Biochemist: A tryptophan sits on a strand of this target, just ahead of a run of phenylalanines. The protein is a bacterial EthD domain-containing protein, and the binder is an antibody Fv, numbered sequentially along each chain.

The target sequence: MYRLTVLYGHPEDPAAFDEYYAETHIPLARKMKGLTGWTIGHCEAAEDGGKPPYYMIVGLYAESREALEAILASPEGRATVDDVPNFATGGAWFFFDDEQPIIPVSLS

The starting design: VH: QITLKESGPTLVKPTQTLTLTCTVSGFSLGWDWLHWIRQPPGKALEWLGVIGSSGGKKYNAAFMSRLTITKDNSKNQVVLTMNNMDPVDTATYYCARMNLLSMERPYWGQGTLVTVSS VL: DIQMTQSPSSLSASVGDRVTITCKASQDIGYRLAWYQQKPGKAPKLLIYDGNNRHTGVPDRFSGSGYGTDFTFTISSLQPEDIATYFCQQTLILPFTFGQGTKLEIK

Here is the predicted structure of the unmutated complex.
């Protein structure tokens, strides 16, 4: 299963980031077709209360590298990427890999 | 097959407003980012601003009081407007297509030299 | 804004020499760095994107390395047609800022 991981840096205004992401970015990104999975999670503080290196982690899944590349190159994928500067004031990093499950993920 | 071409005046007087048009083909302005970048003679490239797929704009803070970027998707055109030109604004002005994903390569126009003098 | 500091500002080298140019970002930009070649009177030409990926059609003698804040561009064996100005650009956070450039001459 092929994965794109997005790491968002700490934004200037986390409340504005969260609102825009939920109300504008997610609806826009939902127009992409062919994803087999999509997850988000806010990074949690360290045990000592320290700020984590990144703000939010996103996982996007597709059947293959070719499938994911086609989704991102589609009109809907391009529009999704174009929206990132509207909320990601801390930047975004993109990592692609072929995920090998050791213990299969089960989300309920 | 992707092309970008800058057009507009080559000579502007101090205090006048510069208007440059970037005409594109081979891609859609509804899907891509169009940047304006300039290069004073013999100096570094300076990023001026960008207009995104949804028409959202971001400007370099050093120029934002004088810049406006607009687009017309039906005409495949992006327009740069820069007020109150000064001789230090003499530069070659480029439009360029650039995106966040590494899968998209940047494309540059040929550039147009704009001279600001009396 | 992320400042890009490029070194050296100019250099002269002989055909066949190994040429190295460096670029330092004022903050961590991960892999988000591009290298360009610009010949007089021409638009910039992309050589390297995302730190170390050669753009299609770029000769093997051109390479990039680095991650984070320190990046290196190398021409393994300088050719006469490589006379140009070279510069870096960070592509992480708008404004996508540029290094000041390195003028490369053959001598």
């Amino acid at each position: 299963m092929y994965r794109l991981t997005v790491l968002y840096g700490h934004p200037e205004d986390p409340a504005a980031f969260d609102e825009y992401y939920a109300e504008t970015h997610i609806p826009l990104a939902r127009k992409m077709k062919g994803l087999t999975g999509w997850t988000i999670g806010h990074c949690e503080a360290a045990e000592d209360g320290g700020k984590p290196p990144y703000y939010m982690i996103v996982g996007l899944y597709a059947e293959s590298r070719e499938a994911l590349e086609a989704i991102l190159a589609s009109p809907e994928g391009r529009a999704t990427v174009d929206d990132v500067p509207n909320f990601a004031t801390g930047g975004a990093w993109f990592f692609f890999d072929d995920e090998q499950p050791i213990i299969p993920v089960s989300l309920s | 097959q992707i092309t970008l071409k800058e057009s507009g005046p080559t000579l502007v007087k101090p205090t006048q407003t510069l208007t440059l048009t970037c005409t594109v083909s081979g891609f859609s302005l509804g899907w891509d980012w169009l940047h304006w970048i300039r290069q004073p003679p013999g100096k570094a490239l300076e990023w001026l601003g960008v207009i995104g797929s949804s028409g959202g704009k971001k400007y370099n803070a050093a120029f934002m009081s004088r810049l406006t970027i607009t687009k017309d998707n039906s005409k495949n055109q992006v327009v740069l407007t820069m007020n109150n030109m000064d001789p230090v604004d003499t530069a070659t002005y480029y439009c360029a297509r650039m995106n966040l994903l590494s899968m998209e390569r940047p494309y540059w126009g040929q550039g147009t030299l704009v001279t600001v003098s009396s | 804004d992320i400042q890009m500091t490029q070194s050296p500002s100019s250099l002269s080298a002989s055909v066949g020499d190994r040429v190295t140019i460096t670029c330092k970002a004022s903050q961590d930009i991960g892999y988000r760095l591009a290298w360009y070649q610009q010949k007089p009177g021409k638009a910039p030409k992309l050589l390297i994107y995302d730190g170390n990926n050669r753009h299609t059609g770029v000769p093997d003698r051109f390479s990039g390395s680095g991650y984070g804040t320190d990046f290196t561009f190398t021409i393994s064996s300088l050719q006469p047609e490589d006379i140009a100005t070279y510069f870096c650009q960070q592509t992480l956070i708008l404004p996508f800022t540029f290094g000041q450039g390195t003028k490369l001459e053959i001598k």

What kind of evidence do we have?

Structural biologist: Every structure and outcome here is computed, and none is measured. I mark binder residues VH or VL; unmarked ones belong to the target. The starting design has no reliable placement on it.

Biochemist: What happens with VL Y31K and VL L94K?

Structural biologist: That mutant ranks lower than the start, which remains the current lead. Neither design settles into a clear pose, so contacts cannot explain the difference.

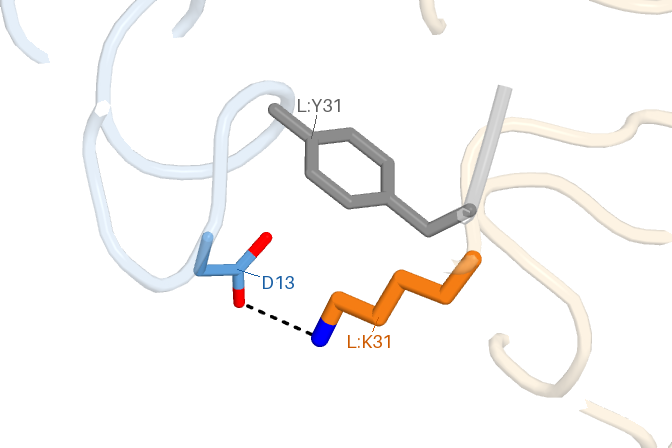
VL Y31K is overlaid near target D13, with the old side chain gray, the new one orange and the target blue. Here and below, any dashes link polar atoms that lie close in one sampled model; only those that persist from model to model count as bonds in the text.

Biochemist: And VH W31Q, VH K58F and VH M103P together?

Structural biologist: Predicted binding is far stronger, and this becomes the current lead. A defined pose appears. VH Q31 in CDR-H1 rests against helical A73 and hydrogen bonds to its backbone, while VH F58 in CDR-H2 lies against P85 and N86. VH P103 makes no lasting contact, though proline could stiffen CDR-H3. The three share the credit.

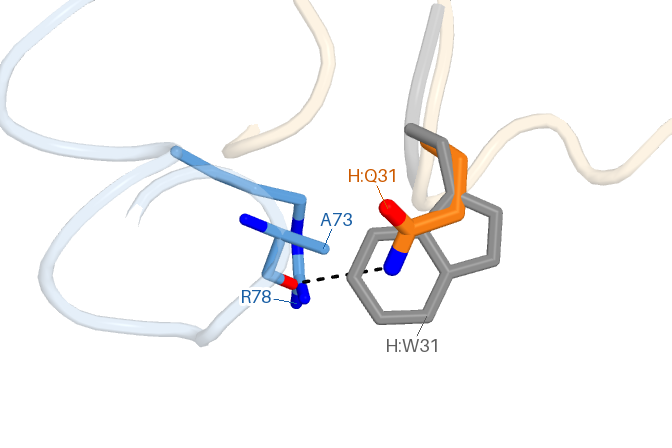
VH W31Q is overlaid beside target A73 and R78.

Biochemist: From there, how do VH G30A and VH L100Q fare?

Structural biologist: They rank far lower, and the pose becomes uncertain. In the current lead, the VH G30 backbone hydrogen bonds to R78, and VH L100 in CDR-H3 nestles against V84, P85 and F94. Polar glutamine probably suits that greasy patch poorly, though the alanine may also contribute.

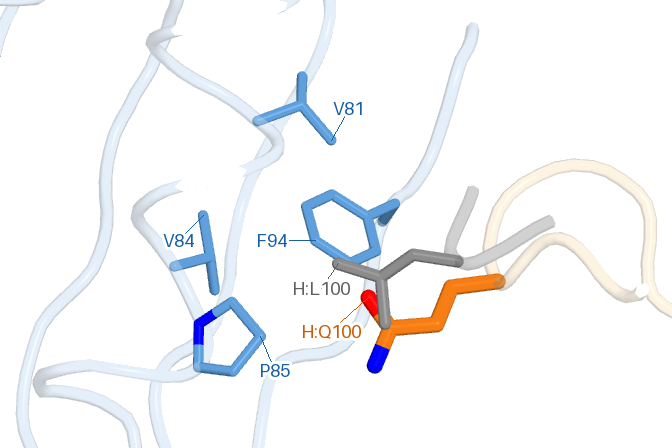
VH L100Q is overlaid among target V81, V84, P85 and F94.

Biochemist: What about VH G52A, VH S54R and VL R32D?

Structural biologist: The predicted effect is strongly negative, with no dependable pose. Before the changes, VH G52 grazes D82, and VH S54 lies against R78, A79 and D82, its backbone bonding to D82. VL R32 in CDR-L1 bonds to the A92 backbone and leans on W93. Arginine near R78 might be repelled, and aspartate lacks arginine's reach and hydrogen bond donors.

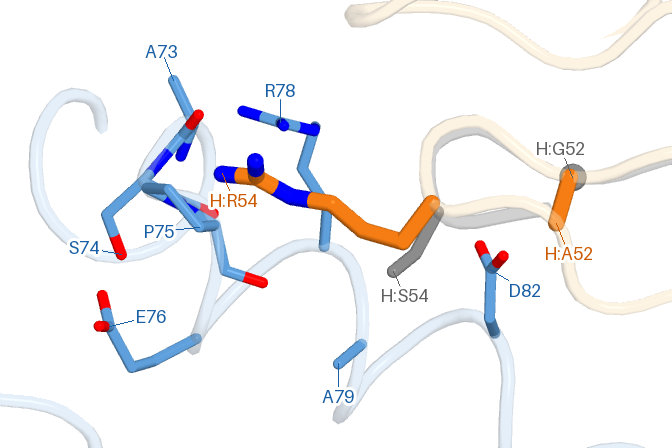
VH S54R and VH G52A are overlaid near target R78, A79 and D82.

Biochemist: What does VH G52L do alone?

Structural biologist: It is predicted to stabilize the complex and is carried forward. Leucine presses against D82, which glycine only brushed. VH W33 and VH S54 gain hydrogen bonds to D82, while VH W33 gives up packing against V81 and D82, and VH S54 against R78. The added bulk plausibly settles these neighbours around the aspartate.

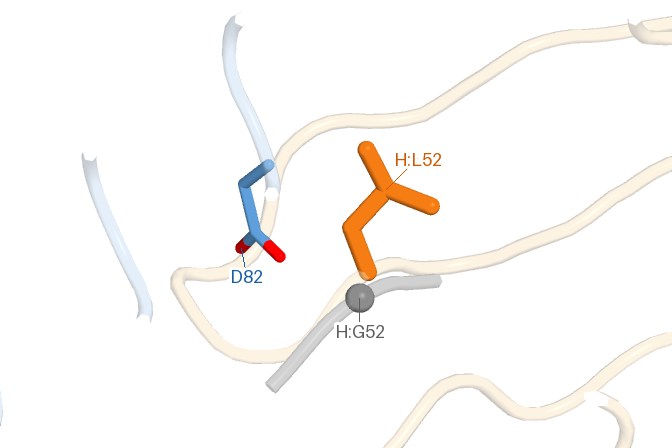
VH G52L is shown beside target D82.

Biochemist: Suppose we combine VH S53K, VH F58P, VL G30V and VL I93R?

Structural biologist: The modelled interaction gets much weaker, and the binder sits differently. In that order, the old residues touch R78, P85, W93 faintly, and G90 with G91; the new ones meet H42, E23, K31 and P27. The VH S53 backbone bond to D82 is gone, and VL R93 lies near the like charge of K31.

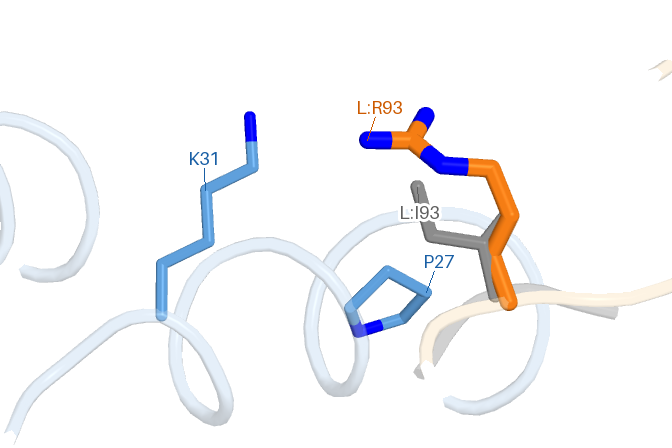
VL I93R is overlaid near target P27 and K31.

Biochemist: How about VH L34I, VH L52K and VH R105D?

Structural biologist: That mutant ranks far lower. VH K52 still touches D82 and adds a bond to its backbone, but VH F58 loses P85. VH positions 34 and 105 have no persistent target contact before or after, so the contacts leave a drop this large unexplained.

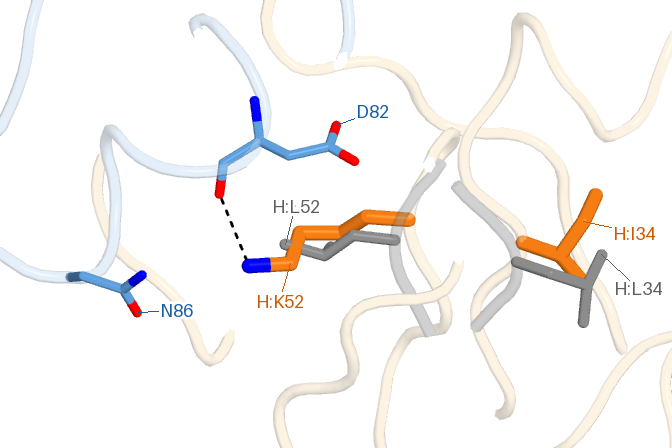
VH L52K and VH L34I are shown with target D82 and N86.

Biochemist: And two tyrosines, VL R32Y and VL L94Y?

Structural biologist: Predicted binding is much weaker, and no clear placement emerges. The changes replace the arginine that holds A92 and W93, and the CDR-L3 leucine resting on P85. Either tyrosine might fit badly; this pair cannot tell us which.

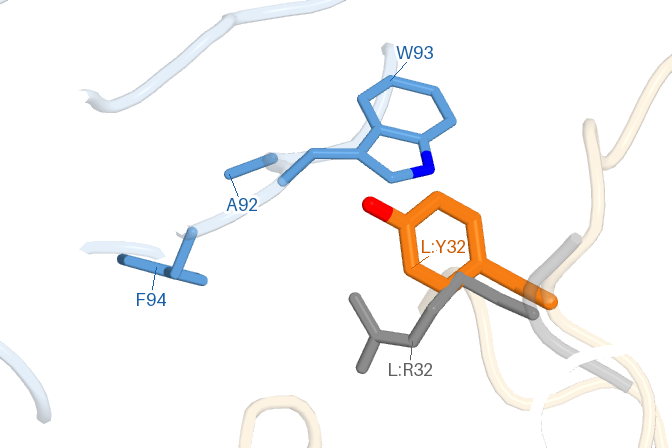
VL R32Y is overlaid beside target A92, W93 and F94.

Biochemist: What comes of VH G30S, VH L52W, VH L101K and VL R32S?

Structural biologist: They are predicted to destabilize the complex greatly, leaving the pose unresolved. In the current lead, VH G30 skims R78, VH L52 meets D82, and VH L101 sits against V81 and F94. Burying lysine there is probably costly, and serine is likely too short to reach A92 as VL R32 does.

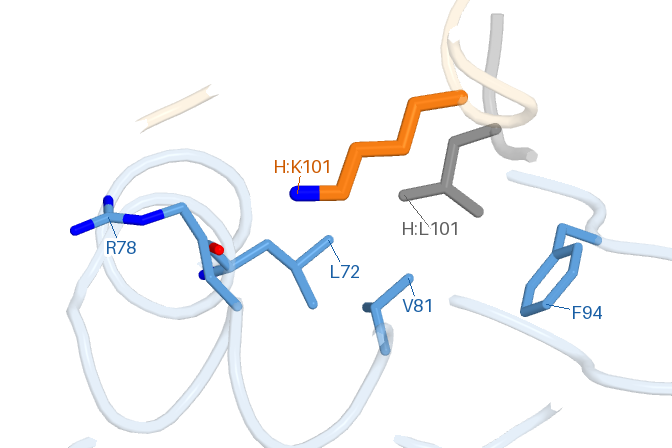
VH L101K is overlaid among target L72, R78, V81 and F94.

Biochemist: Where do VH L52Y and VL G30N land?

Structural biologist: About level with the current lead, which stays. VH Y52 keeps D82 and reaches P85, while VL N30 sits more fully against W93. VH F58 loses P85, VL L92 gains G90, and VL I93 trades G90 and G91 for T89. Gains and losses seem to cancel.

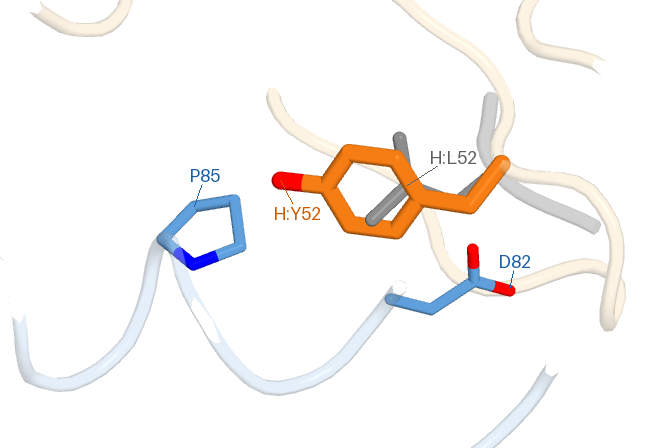
VH L52Y is shown with target D82 and P85.

Biochemist: What about VH W33Y, VH L100F and VL R32K?

Structural biologist: The predicted effect is negative. VH Y33 keeps the hydrogen bond to D82 but loses P85. VH F100 retains F94 and exchanges V84 for P85. VL K32 still lies against W93 but misses the A92 backbone, suggesting that positive charge alone does not replace arginine's branched donor group.

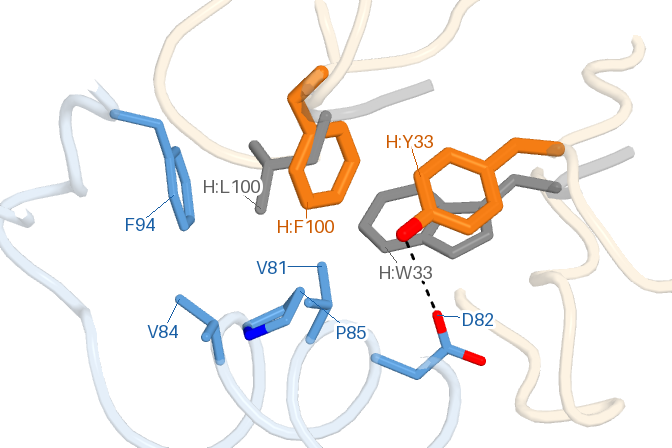
VH L100F and VH W33Y are shown with target D82, V84, P85 and F94.

Biochemist: And VH G30E, VH F58K and VL R32L?

Structural biologist: This mutant ranks far lower and has no trustworthy pose. It alters the residues that meet R78, P85, and A92 with W93, respectively. A leucine side chain cannot donate the bond to A92, which is one possible cause, but no change is isolated.

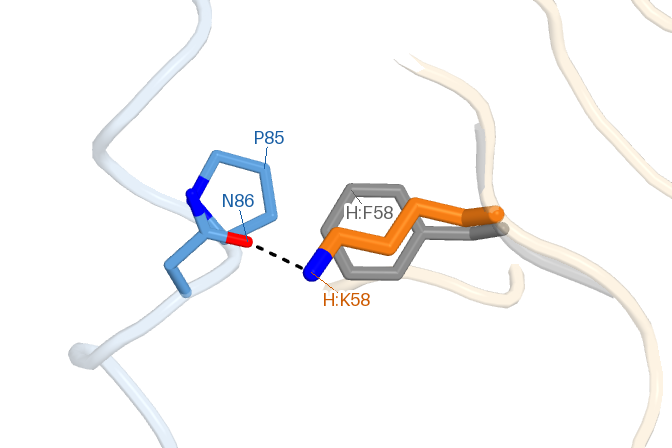
VH F58K is shown near target P85 and N86.

Biochemist: How does VH F58Y do with VL I93Q?

Structural biologist: The modelled interaction gets weaker. VH Y58 keeps P85 and adds a hydrogen bond to N86, while VL Q93 bonds to the G91 backbone in place of isoleucine's packing against G90 and G91. The new bonds may not repay the cost of taking polar groups out of water.

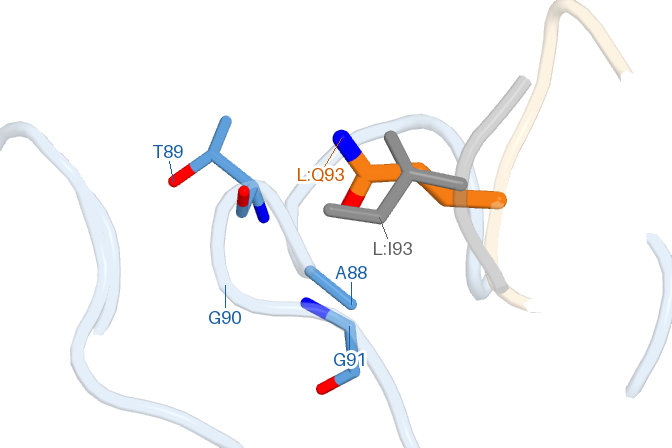
VL I93Q is shown beside target A88, T89, G90 and G91.

Biochemist: What about the neighbours VL G30R and VL Y31N?

Structural biologist: They rank higher, and both join the current lead. Where glycine hardly reached W93, VL R30 lies against it and bonds to the P53 backbone. VL N31 swaps tyrosine's packing against W93 and F95 for a hydrogen bond to W93. Elsewhere, VH W33 regains V81, VL L92 gains G90, and VL I93 moves from G90 and G91 to T89. The pair may suit tryptophan's mix of flat surface and polar ring nitrogen.

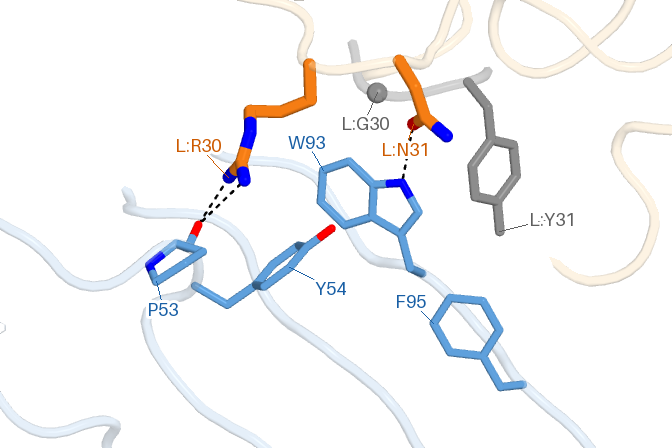
VL G30R and VL Y31N are shown with target P53, Y54, W93 and F95.

Biochemist: And VH F58K, VH L100I, VH S102R and VL L94F?

Structural biologist: Predicted binding is stronger, so all four are kept. VH K58 trades P85 packing for a hydrogen bond to N86. VH I100 adds V81 to V84 and F94, and VH R102 reaches F96, where serine had no stable contact. VL F94 stays on P85, while VH Q31 loses contact with R78. Fuller coverage of the hydrophobic patch may explain the gain. VH F58K also appears in an earlier, much poorer mutant, so a group's result is no verdict on each member.

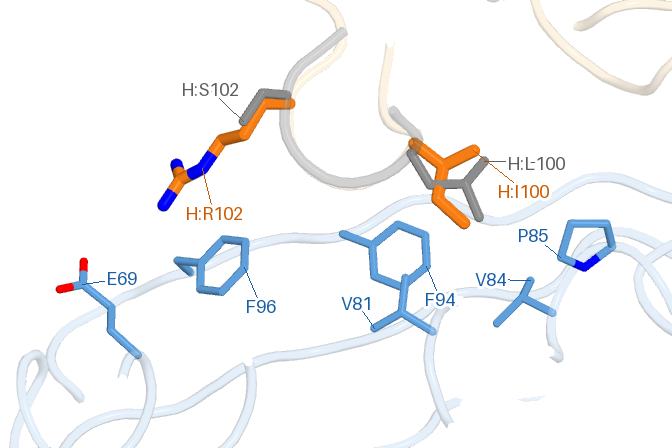
VH L100I and VH S102R are shown with target V81, V84, F94 and F96.

Biochemist: What follows from VH S53R, VH R102M and VL R30L?

Structural biologist: A strongly negative predicted effect. VH R53 keeps serine's R78 contact and backbone bond to D82, but puts a positive charge beside R78. VH M102 loses F96. VL L30 touches Y54 and W93 without the bond to P53. Any of these could contribute.

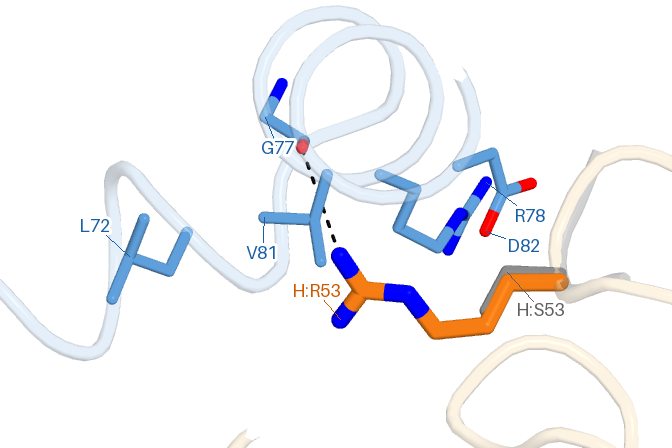
VH S53R is shown near target R78, V81 and D82.

Biochemist: How about VH I100V, VH L101M, VL R32L and VL L92H?

Structural biologist: The modelled interaction gets far weaker. The smaller VH V100 loses V81 and V84 and scarcely reaches F94, although VH M101 adds L72 and F96. VL L32 keeps W93 but drops the A92 bond; VL H92 keeps G90 and bonds to the T89 backbone but leaves G91 and W93. VH Q31 loses its A73 bond, and VL R30 switches from the P53 backbone to those of H10 and G90. The new contacts apparently cannot offset the losses.

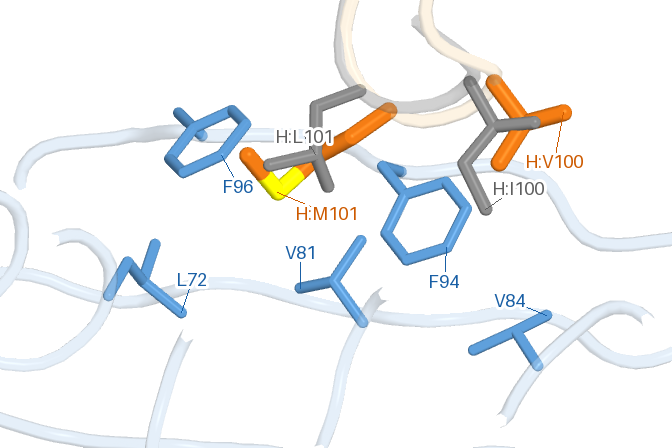
VH L101M and VH I100V are shown with target L72, V81, V84, F94 and F96.

Biochemist: And VH S54Y with VL F94Y?

Structural biologist: That mutant ranks far lower. Both positions keep their contacts, the VH backbone with D82 and the VL ring with P85. VH S53 gains a bond to D82 and VH R102 a salt bridge with E69, but VH Q31 leaves A73 and VL L92 leaves G90. The added bulk may shift the binder, though the contacts only partly explain the drop.

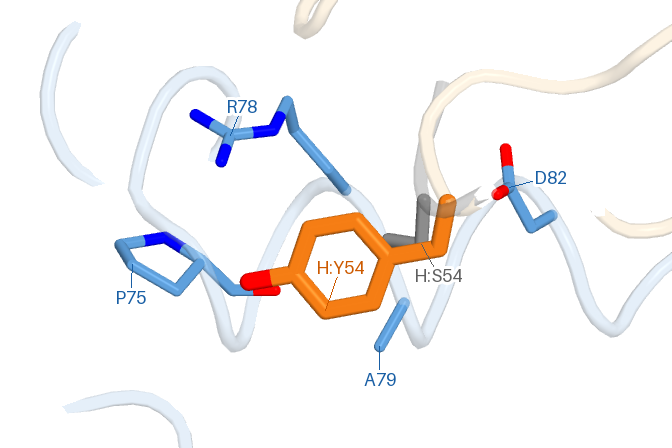
VH S54Y is shown with target P75, R78, A79 and D82.

Biochemist: Which design comes out best overall?

Structural biologist: The current lead, which ranks far above the start and has a confidently predicted interface. Its VH carries W31Q, G52L, L100I, S102R and M103P, with position 58 back to lysine, and its VL carries G30R, Y31N and L94F.

Its sequence: VH: QITLKESGPTLVKPTQTLTLTCTVSGFSLGQDWLHWIRQPPGKALEWLGVILSSGGKKYNAAFMSRLTITKDNSKNQVVLTMNNMDPVDTATYYCARMNILRPERPYWGQGTLVTVSS VL: DIQMTQSPSSLSASVGDRVTITCKASQDIRNRLAWYQQKPGKAPKLLIYDGNNRHTGVPDRFSGSGYGTDFTFTISSLQPEDIATYFCQQTLIFPFTFGQGTKLEIK

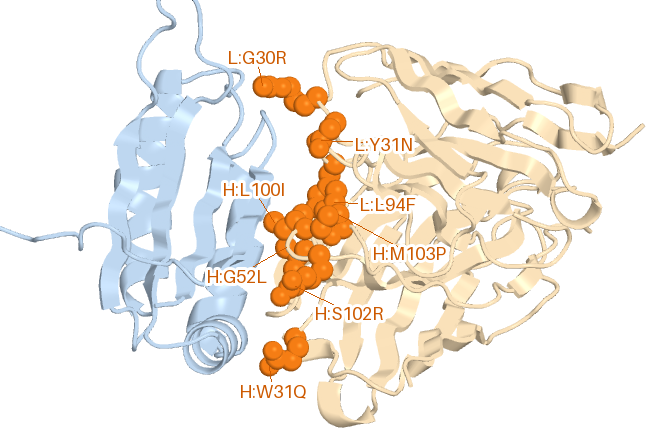
The whole final complex is shown with the target pale blue, the binder pale orange and side chains that differ from the start as orange spheres.

Biochemist: So what does this target want from a binder?

Structural biologist: The predictions favor aliphatic side chains at VH 100 and VH 101 against V81, V84 and F94, with VH R102 reaching F96 and VL F94 on P85. Around D82, they favor hydrogen bonds from VH W33 and the backbones of VH S53 and VH S54, supported by VH L52, the only change tested alone. Around W93, they favor arginines at VL 30 and VL 32 that both pack and bond to target backbone, with VL N31 between them. VH Q31 and VH K58 add bonds to A73 and N86, while nonpolar VL L92 and VL I93 cover the loop from T89 to G91.

They disfavor replacing VL R32, since every mutant that does so ranks lower. They also argue against polar or charged residues at VH 100 and VH 101, and bulky ones at VH 53 and VH 54, although each of these cautions is inferred from changes made in combination.